# Antibody substitutions against a gammaproteobacterial cytoplasmic protein

The target is a cytoplasmic protein from Gammaproteobacteria.

Target sequence (residues unprefixed): MDRELAEKTSLLALKIGAAMDNNLALIKDGCSEQEFKNYQQATGKVMGELLTSFMNPIYEQHPSLKPKKMGGEYEVDPKIYK

Starting antibody Fv (heavy chain H:, light chain L:, each numbered sequentially): VH: EVQLVQSGAEVKKPGASVKVSCKASGYTFTDYTMHWVRQAPGQGLEWIGYIYPRKSYTTYRRKFQGRVTMTADTSTSTVYMELSSLRSEDTAVYYCARAGDGNVFSFGFAYWGQGTLVTVSS VL: DVQVTQSPSSLSASVGDRVTITCRSSQSVDAFFGIRGLSWYLHKPGKAPQLLIYEVSSRASGVPDRFSGSGSGTDFTLTISSLQPEDFATYYCQQTAWEPATFGQGTKVEIK

All structures and binding changes here are computational predictions, not experimental observations.

## Step 1: H:D31→L + H:Y52→K + H:Y57→R

What does a more positive CDR-H1 and CDR-H2 surface do? Computed binding goes down, so the starting design remains the template for further substitutions. Originally, H:D31 forms a salt bridge with K45, while the tyrosines rest against T52 and N56. The variant cannot be placed reliably, leaving the cause unresolved.

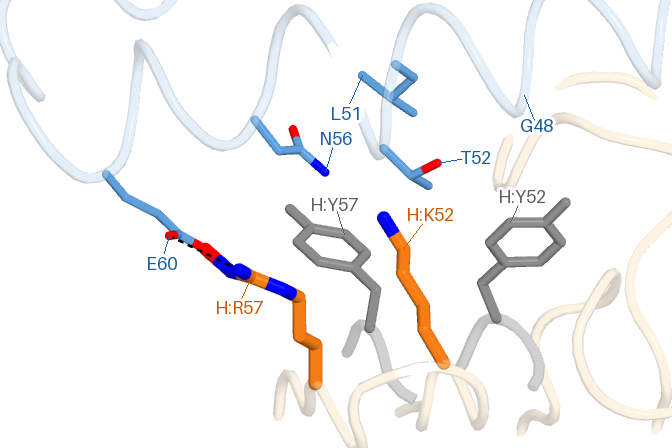
H:Y52→K + H:Y57→R near target T52 and N56, with old side chains gray, new ones orange and target residues blue. Throughout, dashed lines are the polar contacts of just the one model drawn; some don't hold up in repeat predictions, and the text doesn't count them.

## Step 2: H:D31→N + H:G102→L + L:F32→Y

How does removing a charge combine with adding bulk and a hydroxyl? The variant scores below the template. Asparagine cannot keep the K45 salt bridge, leucine may crowd the helix at Q40, Q41 and G44, and the hydroxyl may suit L14 and M70 poorly. Without a dependable pose, these remain guesses.

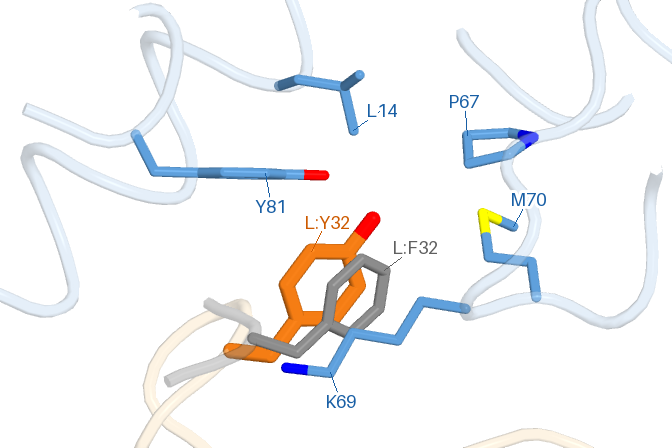
L:F32→Y among target L14, K69, M70 and Y81.

## Step 3: L:F32→I + L:F33→Y + L:E99→R

What if both CDR-L1 phenylalanines change alongside a CDR-L3 charge reversal? This is predicted to impair binding. The original rings cover a largely hydrophobic patch including L14, M47, M55 and Y81, and L:E99 makes a backbone hydrogen bond with K69. The new arrangement is too uncertain to blame any one substitution.

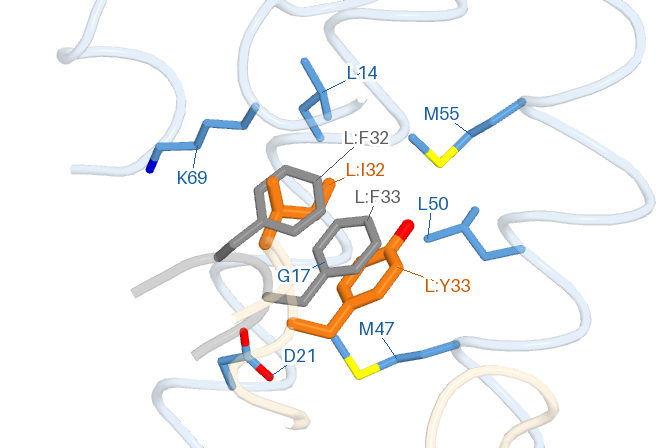
L:F32→I + L:F33→Y near target L14, M47, M55 and K69.

## Step 4: H:K55→R

Does the type of positive side chain matter at this CDR-H2 position? Computed binding is about unchanged, and the template stays. Lysine pairs with E49, touches T52 and hydrogen-bonds to S53, whereas arginine only leans on S53. Those exact lysine contacts therefore seem dispensable.

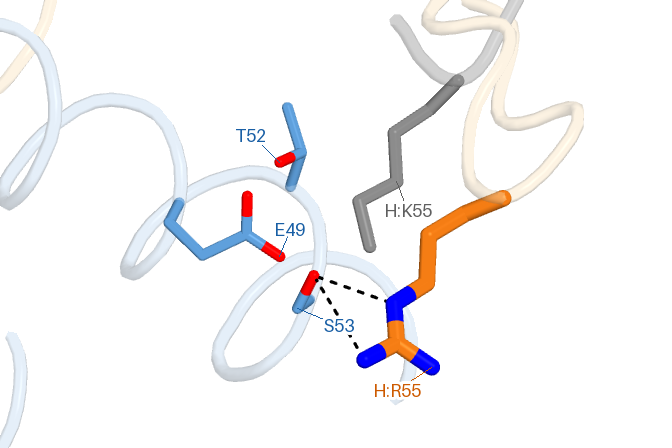
H:K55→R beside target E49, T52 and S53.

## Step 5: H:R54→D + L:F32→M + L:I35→L

What follows from reversing a CDR-H2 charge and reshaping two hydrophobic CDR-L1 residues? The variant outperforms the template in silico and replaces it. L:L35 sits against D21, which isoleucine only grazes. L:M32 trades Y81 for P67 while keeping L14, K69 and M70, and H:N103 gains contact with M47. These changes may outweigh replacing the E49 salt bridge with two nearby negative charges, though none is tested alone.

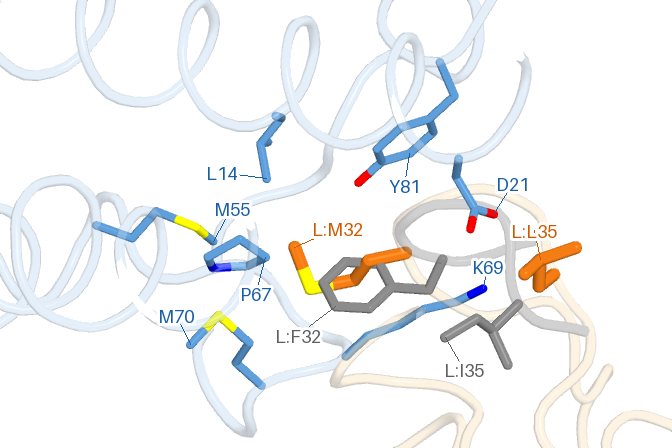
L:F32→M + L:I35→L near target L14, D21, P67 and M70.

## Step 6: L:Y54→V

What happens when a framework tyrosine at the interface edge shrinks? Computed binding goes up, and valine joins the template. Tyrosine merely brushes Q40, valine makes no lasting target contact, and H:N103 loses a hydrogen bond to D21. The contacts do not explain the gain.

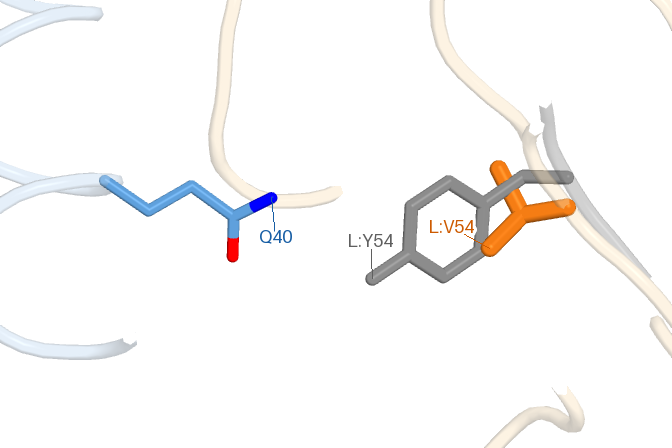
L:Y54→V with target Q40.

## Step 7: L:F33→V

How does a similar trim fare in CDR-L1? It underperforms in silico and is dropped. Phenylalanine spans L14, G17, A18, D21, M47 and Y81, but valine scarcely reaches A18 and D21. Although CDR-H3 gains contacts, a small hydrophobic group is apparently too short to fill this site.

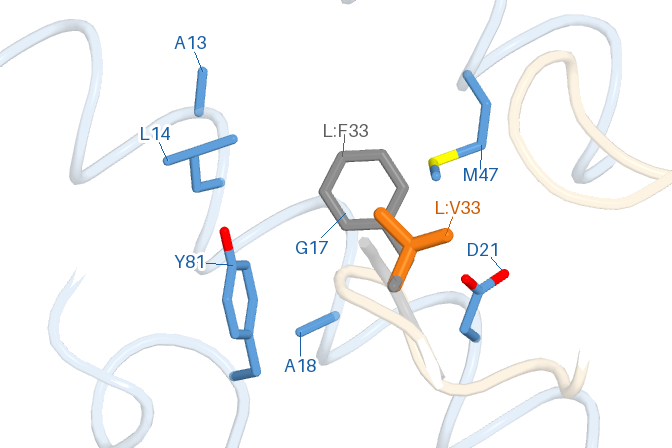
L:F33→V among target L14, G17, A18, D21, M47 and Y81.

## Step 8: H:G102→P

What does a rigid residue do in place of this CDR-H3 glycine? Computed binding rises sharply, and proline enters the template. Glycine skims Q40 and G44, whereas the proline ring presses against Q40 and Q41. H:F105 swaps M70 for M47, while H:D31 and H:D101 lose some packing. Proline probably both fills space and holds the loop in a suitable shape.

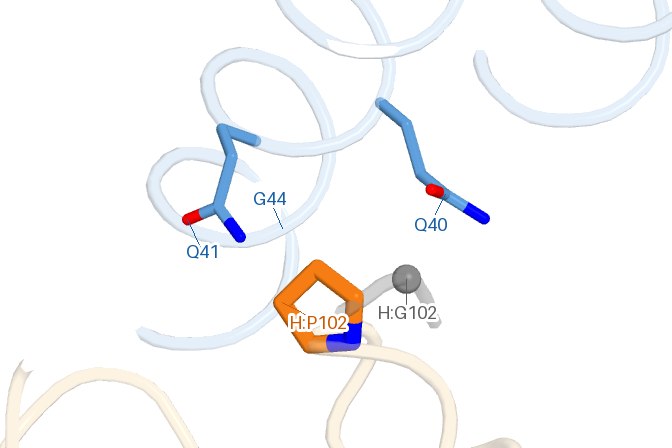
H:G102→P beside target Q40, Q41 and G44.

## Step 9: H:N103→Y + L:M32→F + L:R36→S

What comes of adding two rings and removing an arginine? The variant scores far below the template. H:N103 hydrogen-bonds to D21 and touches M47, but tyrosine lies against Q41 and G44 instead. L:F32 exchanges P67 for L14, and neither residue at L:36 holds a steady target contact. L:F33 gains contacts, yet the heavy chain loses links to K45, L51 and M55. A disturbed CDR-H3 is a plausible but unproven cause.

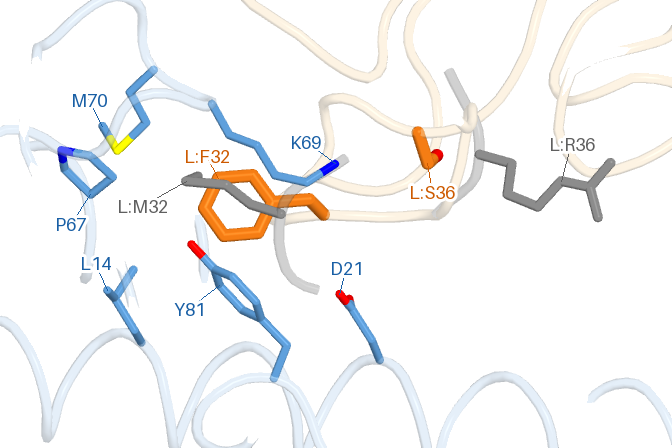
L:M32→F + L:R36→S with target L14, D21, K69 and Y81.

## Step 10: H:D101→L

How does a hydrophobic residue compare with aspartate here in CDR-H3? It is predicted to impair binding greatly, so aspartate stays. Leucine still touches Q40 but loses the hydrogen bond, suggesting that this spot needs a polar partner. Farther away, L:M32 gains L14 and L:F33 loses Y81.

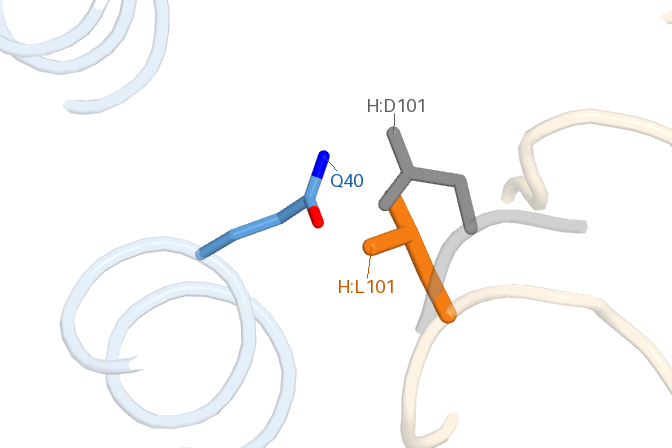
H:D101→L beside target Q40.

## Step 11: L:M32→F + L:G34→L

What does extra hydrophobic bulk do in CDR-L1? The pair scores above the template and is carried forward. Where glycine has no stable contact, L:L34 nestles among L14, P67, K69, M70 and Y81, largely taking over methionine's site. L:F32 lies against Y81 and K82. New salt bridges join L:D30 to K69 and L:R36 to D21, and a backbone hydrogen bond to K69 passes from L:D30 to L:L35. The benefit may come from this whole rearrangement.

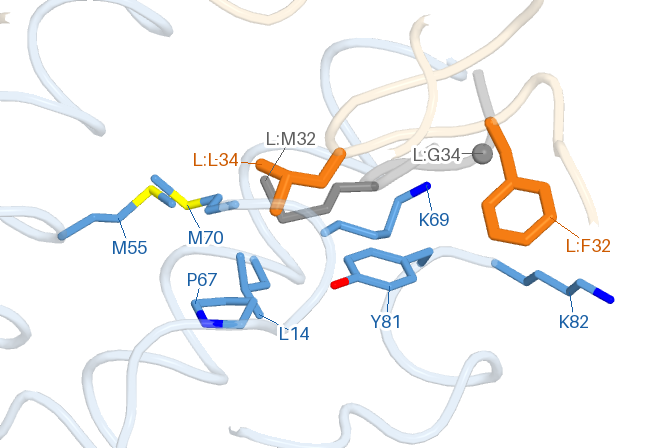
L:M32→F + L:G34→L near target L14, M70, Y81 and K82, with the old binder overlaid on the new pose.

## Step 12: H:D101→A + H:F105→M + L:F32→G

What if three interface side chains become smaller? Computed binding falls steeply, and the template is retained. Alanine loses the Q40 hydrogen bond. Methionine touches M70 instead of the M47, L51 and M55 cluster, and glycine gives up most of the contact with Y81 and K82. Salt bridges to K45 and K69 also vanish, so several losses could contribute.

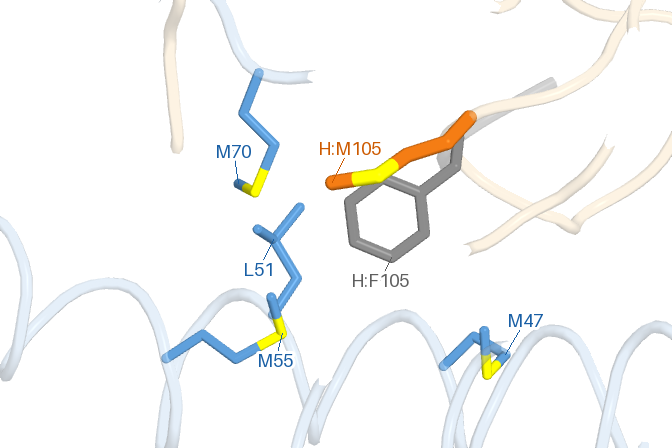
H:F105→M among target M47, L51, M55 and M70.

## Step 13: H:P102→G

How does glycine fare here now that CDR-L1 has changed? It underperforms heavily in silico, so proline remains. A backbone hydrogen bond with Q41 replaces the ring's packing against Q40, Q41 and G44. The antibody shifts, making some new contacts but pulling H:Y52 off G48 and T52. This again suggests that proline helps position the binder.

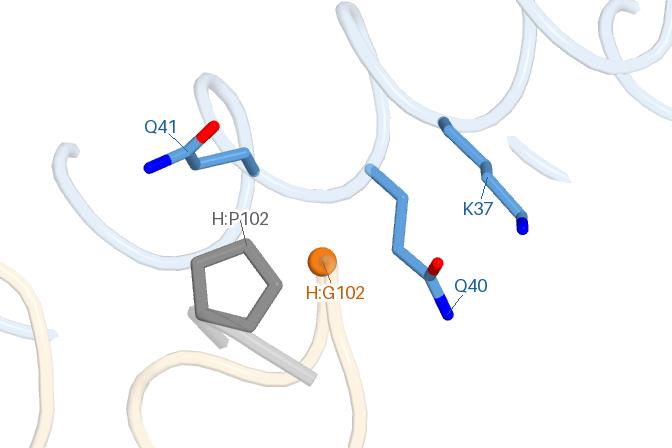
H:P102→G near target K37, Q40 and Q41, with the old binder overlaid on the new pose.

## Step 14: H:V104→Y + L:L35→Q + L:A97→Y

What happens when three aliphatic residues give way to more polar ones? The variant scores far below the template. H:V104 normally fits against M47 and L51, while L:L35 and L:A97 hydrogen-bond to K69 through their backbones. The tyrosines may be too bulky, but no trustworthy pose is available to check.

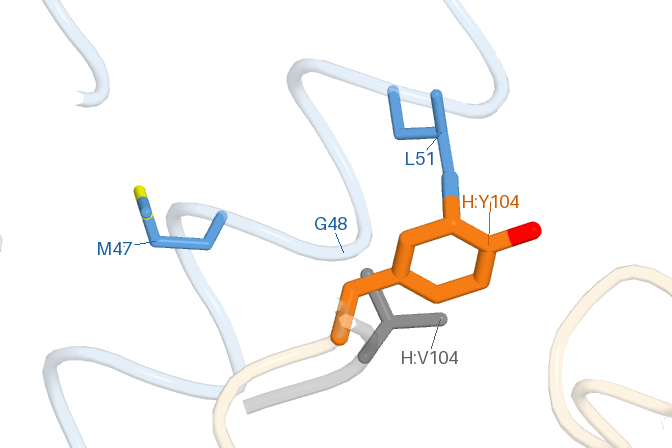
H:V104→Y beside target M47, G48 and L51.

## Step 15: H:Y50→P + H:V104→Y + L:F33→Y

What about a CDR-H2 proline together with tyrosines in CDR-H3 and CDR-L1? The combination is predicted to impair binding severely and is discarded. Proline loses a faint L51 contact, and H:Y104 keeps L51 but not M47. As the antibody shifts, L:Y33 leaves the hydrophobic site and lies against D21 and A25. Burying hydroxyls may be costly, though proline could also distort its loop.

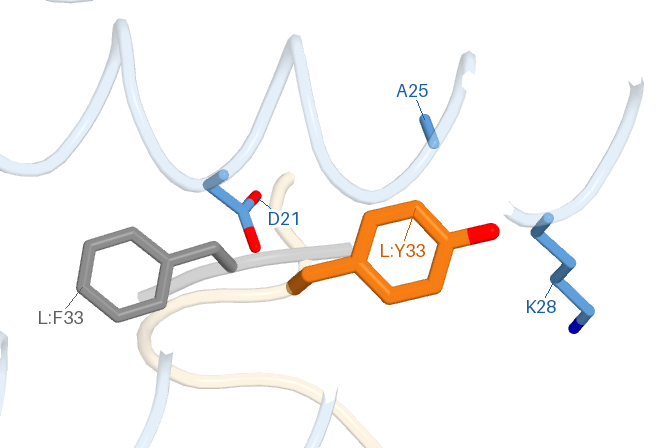
L:F33→Y near target D21, A25 and K28, with the old binder overlaid on the new pose.

## The resulting design

The best design carries H:R54→D + H:G102→P + L:G34→L + L:I35→L + L:Y54→V, with L:F32 restored, and scores far above the start with a confidently predicted interface.

Its sequence: VH: EVQLVQSGAEVKKPGASVKVSCKASGYTFTDYTMHWVRQAPGQGLEWIGYIYPDKSYTTYRRKFQGRVTMTADTSTSTVYMELSSLRSEDTAVYYCARAGDPNVFSFGFAYWGQGTLVTVSS VL: DVQVTQSPSSLSASVGDRVTITCRSSQSVDAFFLLRGLSWYLHKPGKAPQLLIVEVSSRASGVPDRFSGSGSGTDFTLTISSLQPEDFATYYCQQTAWEPATFGQGTKVEIK

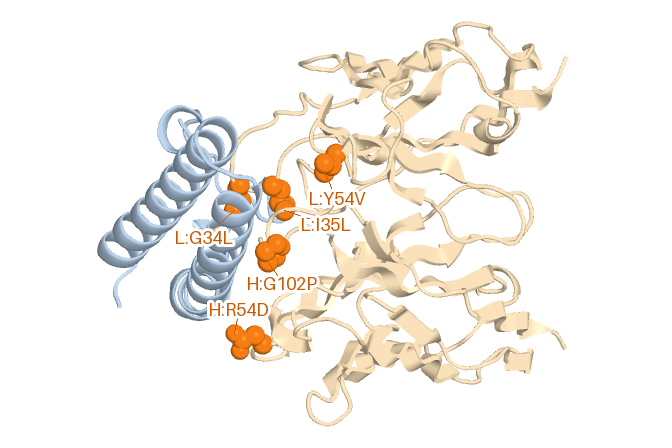
The whole final complex, with the target pale blue, the binder pale orange and side chains that differ from the start as orange spheres.

## What this target wants

Against the helix bearing Q40 and Q41, the predictions favor a hydrogen-bonding aspartate at H:101 and a rigid proline at H:102. Between L14, M47 and Y81, they favor a large nonpolar ring at L:33. Single substitutions support all three choices, as well as an unexplained preference for valine over tyrosine at L:54.

Evidence from combined substitutions is less direct. It favors compact H:V104 and aromatic H:F105 against M47 and L51, and L:L34 together with L:F32 around Y81. In the model, salt bridges from H:D31 to K45, L:D30 to K69 and L:R36 to D21 flank this hydrophobic center, and light-chain backbone groups also hold K69. Pairing with E49 appears less important.

The predictions argue against shrinking L:F33 to valine, making H:101 nonpolar or returning H:102 to glycine. Tyrosine at H:103, H:104 or L:33 also deserves caution: every variant containing one scores below its template, although each carries other substitutions too.